A tyrosine on one helix of the UPF0122 protein from Fusobacterium animalis marks the site studied here, with an arginine a turn away and a patch of hydrophobic side chains nearby. This protein is the target, and the binder is a nanobody.

Target sequence: MILDKFVEIANLFEIYSSLLSEKQKEYLEDHFENDLSLSEIAKNNNVSRQAIYDNIKRGIALLYDYEDKLKFYQIKKT

Starting nanobody: QVQLVESGGRLVQTGGSLRLSCAASGDADRLFHIGWFRQAPGKEREFVAAIFVILNTTYYADSVAGRFTISRDNAKNTVALQMNSLKPEDTAIYYCAASDEFYSPYRFNYWGQGTQVTVSS

Every structure and every effect on binding described here comes from computation, not experiment. Residues are numbered sequentially along each chain, without an antibody numbering scheme.

At the start, the binder's CDR1 loop lies by the target's Arg49 and Tyr53, CDR2 reaches Ile60 and Tyr64, and CDR3 covers Phe6, His31 and Phe32. Each variant is made from the best design so far and compared with it, and its changes are carried forward only if it does better.

Could you tell me whether Y59E improves affinity, given that the binder's Tyr59, in CDR2, rests on the target's Ile2? No, predicted affinity drops. The variant cannot be placed reliably on the target, so its contacts are unknown. A charged carboxylate is probably a poorer neighbour for isoleucine than an aromatic ring.

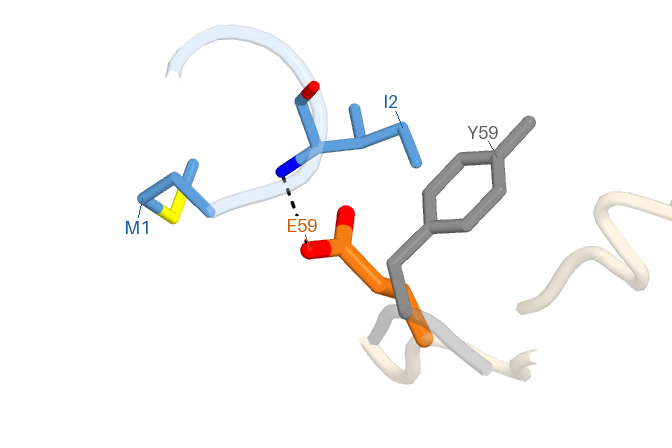
Y59E beside the target's Met1 and Ile2, with the old side chain gray, the new one orange and target residues blue. In every panel, a dashed line is a polar contact in that particular model; the discussion ignores those that don't recur across predictions.

Should we worry about combining R30Q, F32W and Y59I? In the binder's CDR1, Arg30 lies against the like-charged target Arg49 and Phe32 touches Leu38, Tyr53 and Ile56, while Tyr59 meets Ile2. Yes, binding is predicted to worsen greatly. No trustworthy arrangement of the complex emerges. Tryptophan may be too bulky here, but the three changes cannot be separated.

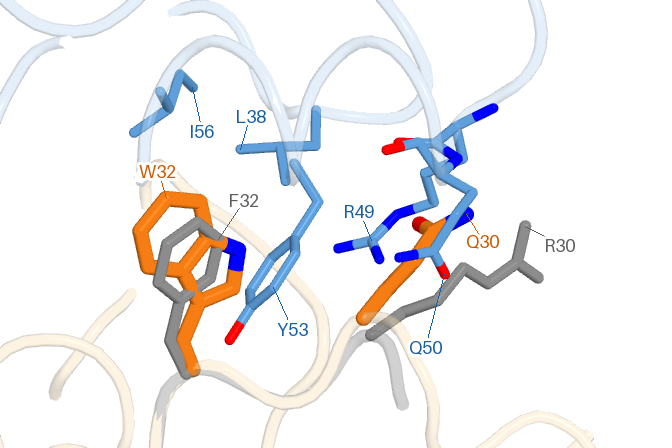
F32W and R30Q near the target's Leu38, Arg49 and Tyr53, with the variant laid onto the earlier pose.

If P105A replaced the CDR3 proline that touches the target's Ile2 and Phe6, would the complex be more or less stable? About equally stable, by prediction, so proline stays. Ala105 makes no consistent contact, while the binder's Phe52 gains one with the target's Lys5. The proline's contacts appear dispensable.

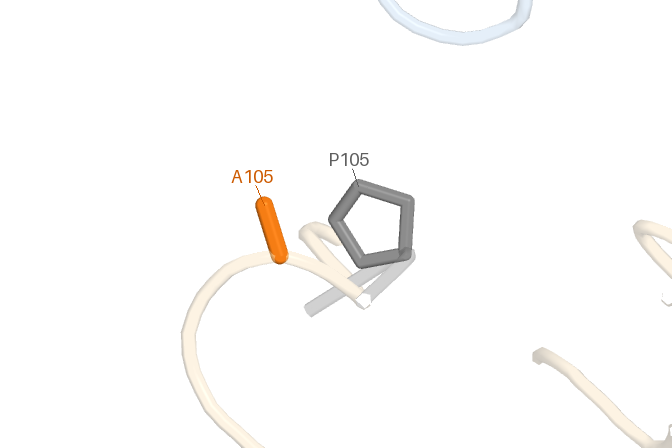
P105A, with the old binder laid onto the new pose and no target residue close enough to draw.

After R30H, which removes the binder's arginine from beside the target's Arg49, does the nanobody bind more or less avidly? Apparently neither: modelled binding is essentially unchanged. His30 settles against the target's Gln50 and Tyr53. Separating two positive charges sounds helpful, but that repulsion seems to cost little.

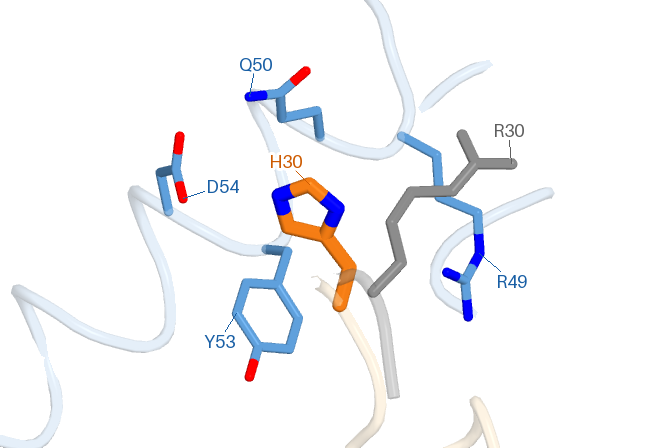
R30H with the target's Arg49, Gln50 and Tyr53.

Do I54V, L55F and Y103R together make the association less stable? In CDR2, Ile54 touches the target's Tyr53, Lys57 and Ile60, and Leu55 touches Lys5, Ile60 and Tyr64; CDR3's Tyr103 meets Phe6, His31 and Phe32. Yes, the association is predicted to be far less stable. The binding geometry becomes uncertain. Reshaping two neighbouring aliphatic residues could spoil their fit, though no single change can be blamed.

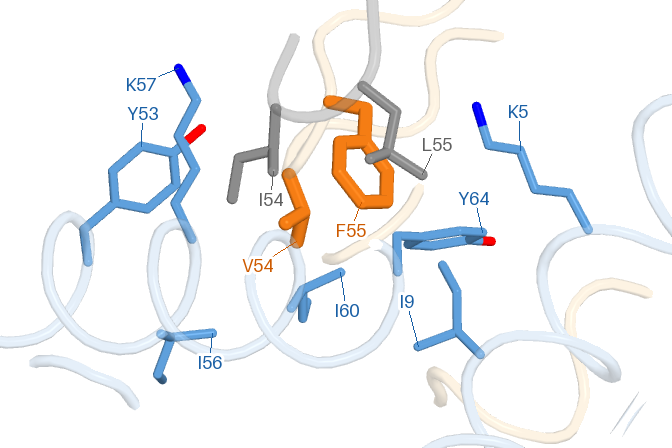
L55F and I54V among the target's Tyr53, Lys57, Ile60 and Tyr64.

Does L55Y alone improve complementarity where the binder's leucine meets the target's Lys5, Ile60 and Tyr64? No, predicted binding worsens sharply, and the model finds no dependable placement. Both variants with a ring at this position fare badly, which suggests a space suited to leucine's smaller, branched shape.

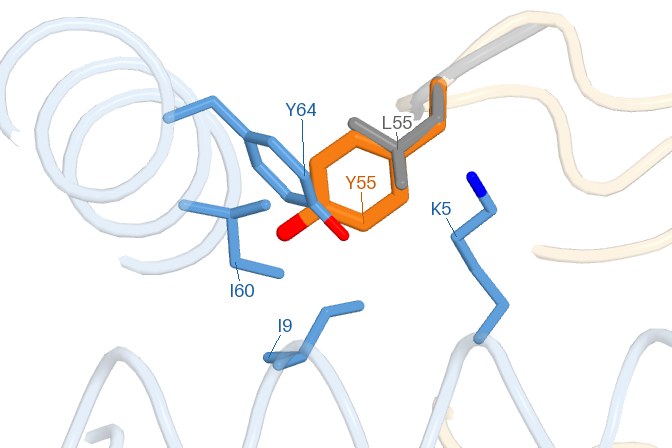
L55Y near the target's Lys5, Ile60 and Tyr64, with the variant laid onto the earlier pose.

Can you say whether L31D raises affinity? The binder's Leu31, in CDR1, hydrogen-bonds through its backbone to the target's Tyr53. No, computed affinity falls steeply, and the complex has no well-defined structure. Aspartate has the same backbone, so that contact does not explain the loss. The leucine side chain may help hold the loop in shape.

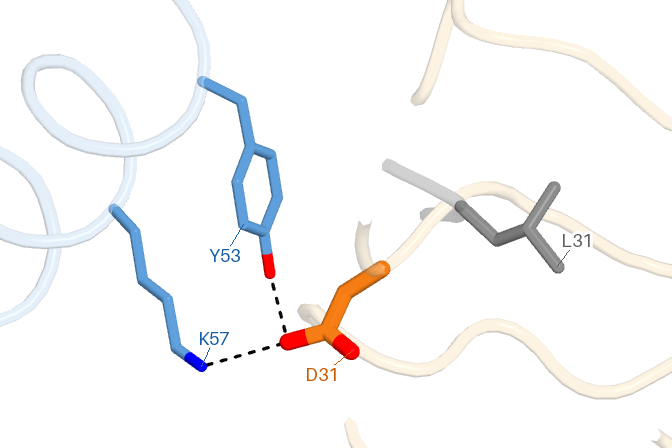
L31D beside the target's Tyr53 and Lys57.

Is there reason to fear Y103T, which takes away the CDR3 ring lying against the target's Phe6, His31 and Phe32? No, it is predicted to enhance binding, and this variant becomes the best design so far. Thr103 only grazes Phe6, but the backbone of the binder's Phe102 gains a hydrogen bond to His31. Elsewhere, the binder's Arg30 shifts from Arg49 to Tyr53, its Phe52 gains Lys5, and its Phe32 and His33 lose Ile56 and Phe6, respectively. Removing the ring may let CDR3 seat itself better.

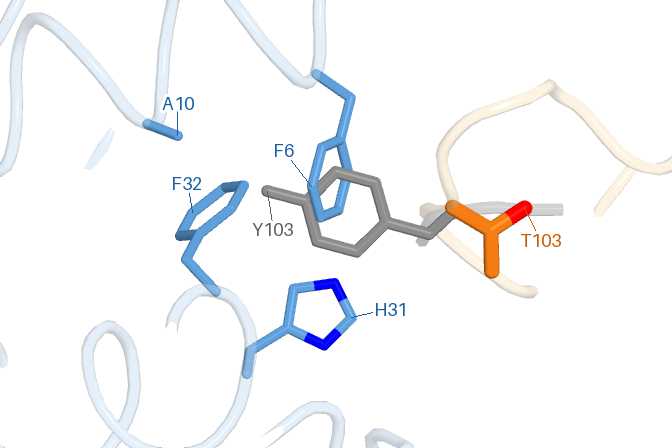
Y103T with the target's Phe6, His31 and Phe32.

Would Y106S leave the complex more or less stable? In the best design so far, CDR3's Tyr106 hydrogen-bonds to the backbone of the target's Lys5. Predicted stability is about the same, and tyrosine stays. Ser106 just brushes the target's Leu3, so the lost hydrogen bond seems to be worth little.

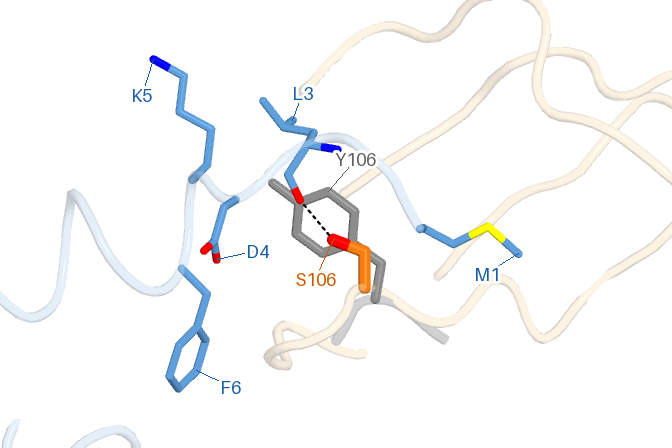
Y106S near the target's Leu3, Lys5 and Phe6.

After F32Y, D100E and F102V, is the target held more or less avidly? The binder's Phe32 touches the target's Leu38 and Tyr53, and Asp100, in CDR3, bonds through its backbone to Arg49. Phe102 contacts the target's Lys5, Phe6, Ile9, His31 and Phe32. Much less avidly, the prediction says, with no credible binding arrangement. Valine could hardly fill the space of so well-surrounded a ring, but the other two changes may share the blame.

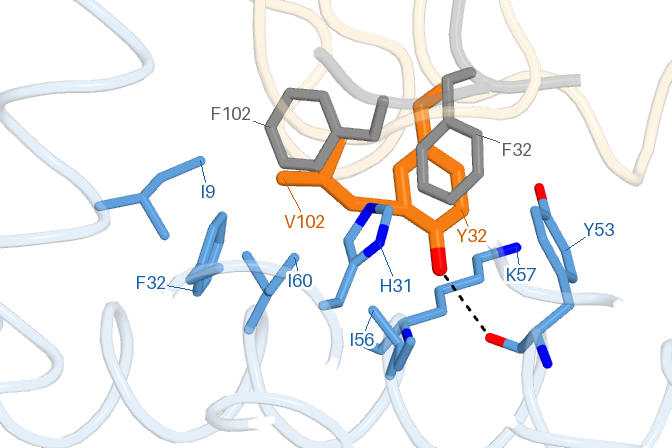
F102V and F32Y among the target's Ile9, His31, Phe32 and Tyr53.

Does S104D destabilize the association, given that CDR3's Ser104 hydrogen-bonds to the target's Asp4 and touches Phe6? Yes, the modelled association becomes less stable. Asp104 keeps no lasting contact with the target. The likely reason is that a hydrogen-bond donor gives way to a negative charge, which Asp4 repels.

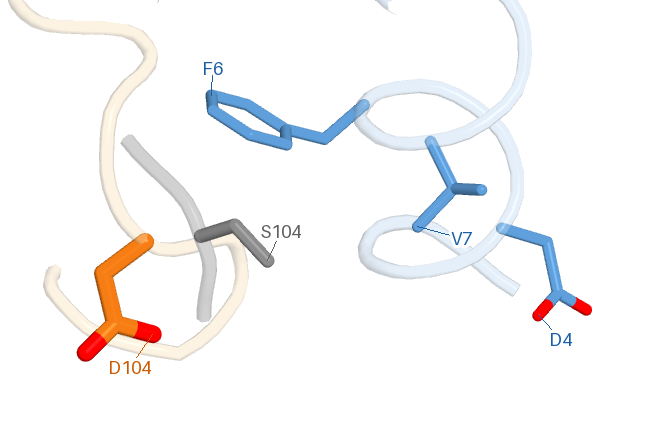
S104D with the target's Asp4, Phe6 and Val7.

Do R30M, T103R and S104R improve complementarity? The binder's Arg30 now lies on the target's Gln50 and Tyr53, Thr103 skims Phe6, and Ser104 meets Asp4 and Phe6. Yes, predicted binding improves, and all three changes are carried forward. Met30 lies along the target's Arg49, Gln50 and Tyr53, while Arg103 hydrogen-bonds to the backbone of Asp35. Arg104 touches Phe6, as the binder's Tyr106 now does too.

Added positive charge may suit a surface bearing Asp4 and Asp35, although the credit cannot be divided. Arg103 also appeared in the variant with I54V and L55F, which makes those CDR2 changes the likelier cause of that loss.

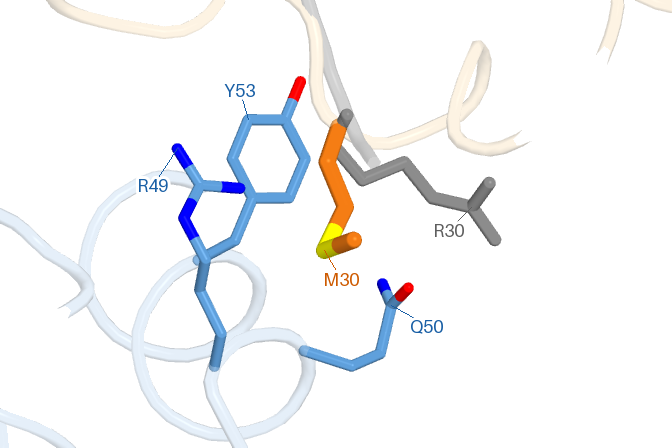
R30M beside the target's Arg49, Gln50 and Tyr53.

Could you judge whether I54P, D100T and Y106G improve affinity? The binder's Ile54 touches the target's Tyr53, Lys57 and Ile60, and Asp100 has a salt bridge and a backbone hydrogen bond to Arg49. Tyr106 rests on Ile2, Leu3 and Phe6, bonding to the last one's backbone. No, affinity is expected to drop. Pro54 keeps only Lys57, Thr100 keeps only the backbone bond, and Gly106 loses touch. New contacts from the binder's Phe52 to Ile60 and Tyr59 to Lys5 apparently cannot offset the combined losses.

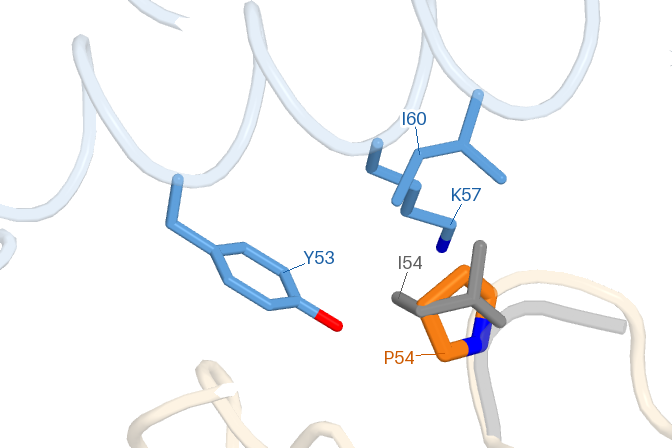
I54P with the target's Tyr53, Lys57 and Ile60.

Should R104F concern us, when the binder's Arg104 leans on the target's Phe6? Yes, binding is predicted to worsen. Phe104 touches both Leu3 and Phe6, and the binder's Arg103 gains contacts with His31, Asp35 and Ser37, but its Tyr106 loses Phe6. The new ring may compete with Tyr106. Given the result with aspartate, a hydrogen-bond donor or positive charge may also suit this spot near the target's Asp4.

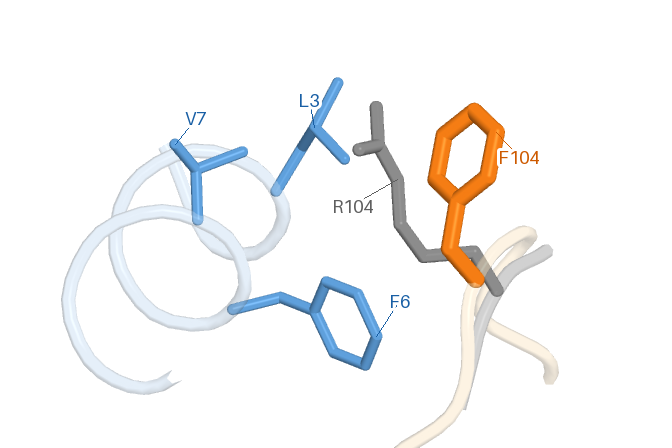
R104F beside the target's Leu3, Phe6 and Val7.

With Y106F in the binder, would the complex be more or less stable? Tyr106 covers the target's Ile2, Leu3 and Phe6 and hydrogen-bonds to the backbone of Phe6. More stable, by prediction, making this the best design so far. Phe106 keeps all three neighbours without the hydrogen bond. The binder's Phe102 gains Ile2, and its Arg103 gains His31 and Ser37. A ring with no hydroxyl probably sits more easily on this greasy patch. Serine's earlier neutral result came in a design where the ring was not settled against these residues.

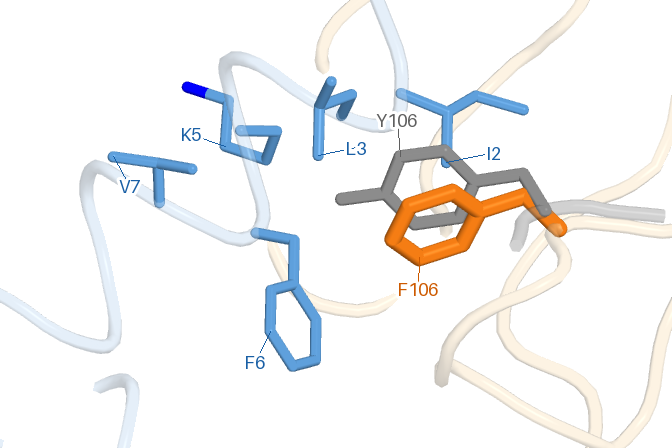
Y106F among the target's Ile2, Leu3 and Phe6.

Does Y59E make this newer design bind more or less avidly, now that Tyr59 lies on the target's Met1 and Ile2? Less avidly, the model indicates. Glu59 touches both residues and even adds a hydrogen bond to the backbone of Ile2. That bond probably fails to repay the cost of putting a charge against hydrophobic side chains.

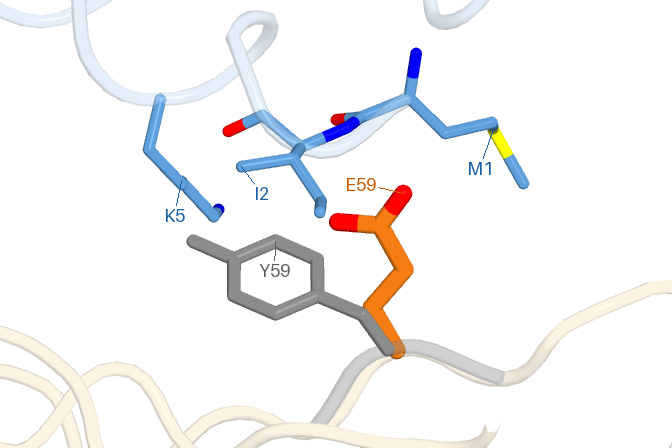
Y59E with the target's Met1, Ile2 and Lys5.

Does D100Q make the association less stable, where the backbone of the binder's Asp100 bonds to the target's Arg49? Yes, computed stability falls. Gln100 keeps that bond, so the contacts offer no explanation. Aspartate's negative charge may matter near Arg49, with which it forms a salt bridge in some earlier models.

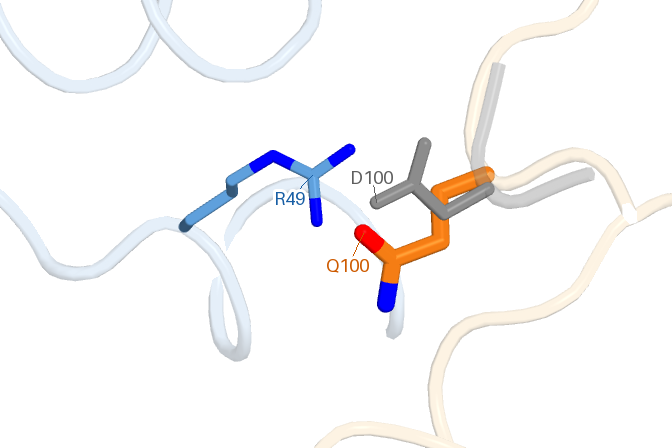
D100Q beside the target's Arg49.

Do D29W, Y59H and F106M improve the fit? CDR1's Asp29 lightly touches the target's Gln50 and Tyr53, Tyr59 covers Met1 and Ile2, and Phe106 covers Ile2, Leu3 and Phe6. No, predicted binding is far worse. Trp29 rests on Gln50, but His59 keeps only Ile2, and Met106 merely brushes Ile2 and Leu3. Amid other shifts, the binder's Met30 loses Tyr53, Phe102 loses Ile2 and Arg103 loses His31. Thinner cover over the target's N-terminus is a plausible cause, though none of these changes is tested alone.

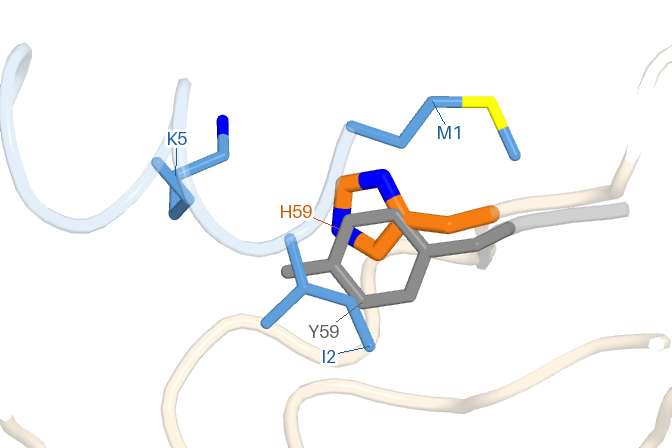
Y59H near the target's Met1, Ile2 and Lys5.

Would you tell me whether Y59D improves affinity, in place of the tyrosine on the target's Met1 and Ile2? No, predicted affinity drops. Asp59 touches only Ile2, which gains contact with the binder's Phe47 but loses it with Phe102. As with glutamate, an acid seems a poor substitute for a broad ring on this surface.

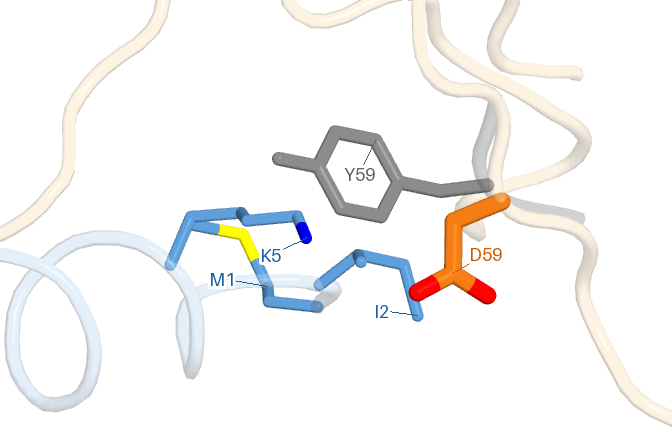
Y59D with the target's Met1, Ile2 and Lys5.

The best design overall is the variant that introduces Y106F. It differs from the start by R30M, Y103R, S104R and Y106F, and is predicted to bind far better, with a confidently modelled interface.

Final nanobody: QVQLVESGGRLVQTGGSLRLSCAASGDADMLFHIGWFRQAPGKEREFVAAIFVILNTTYYADSVAGRFTISRDNAKNTVALQMNSLKPEDTAIYYCAASDEFRRPFRFNYWGQGTQVTVSS

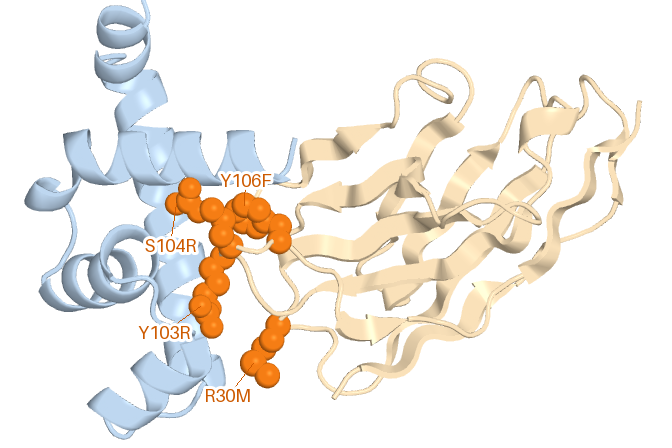
The whole final complex, with the target pale blue, the binder pale orange and the side chains that differ from the start as orange spheres.

What the predictions favor is hydrophobic cover over the target's N-terminal end. The binder's Phe102 reaches the target's Ile2, Lys5, Phe6, Ile9 and Phe32, its Phe106 covers Ile2, Leu3 and Phe6, and its Tyr59 lies on Met1 and Ile2. Beside the target's Ile60, they favor leucine at binder position 55, with Ile54 alongside. Around the target's Tyr53, the best design keeps Leu31 and Phe32 and adds Met30, although these residues' roles at 30, 32, 54 and 102 rest largely on contacts and combined changes.

Polar partners complete the interface. The binder's Asp100 and Glu101 face the target's Arg49, with Glu101 forming the final salt bridge, and Arg103 pairs with the target's Asp35. Arginine at binder position 104 does better than phenylalanine, despite having no steady contact in the final model.

The predictions argue against acids at binder positions 31, 59 and 104, aromatic rings at 55 and 104, the original tyrosine at 103, and glutamine in place of Asp100. They also show that an extra hydrogen bond or contact need not help: the chemistry of a side chain has to suit the surface it meets.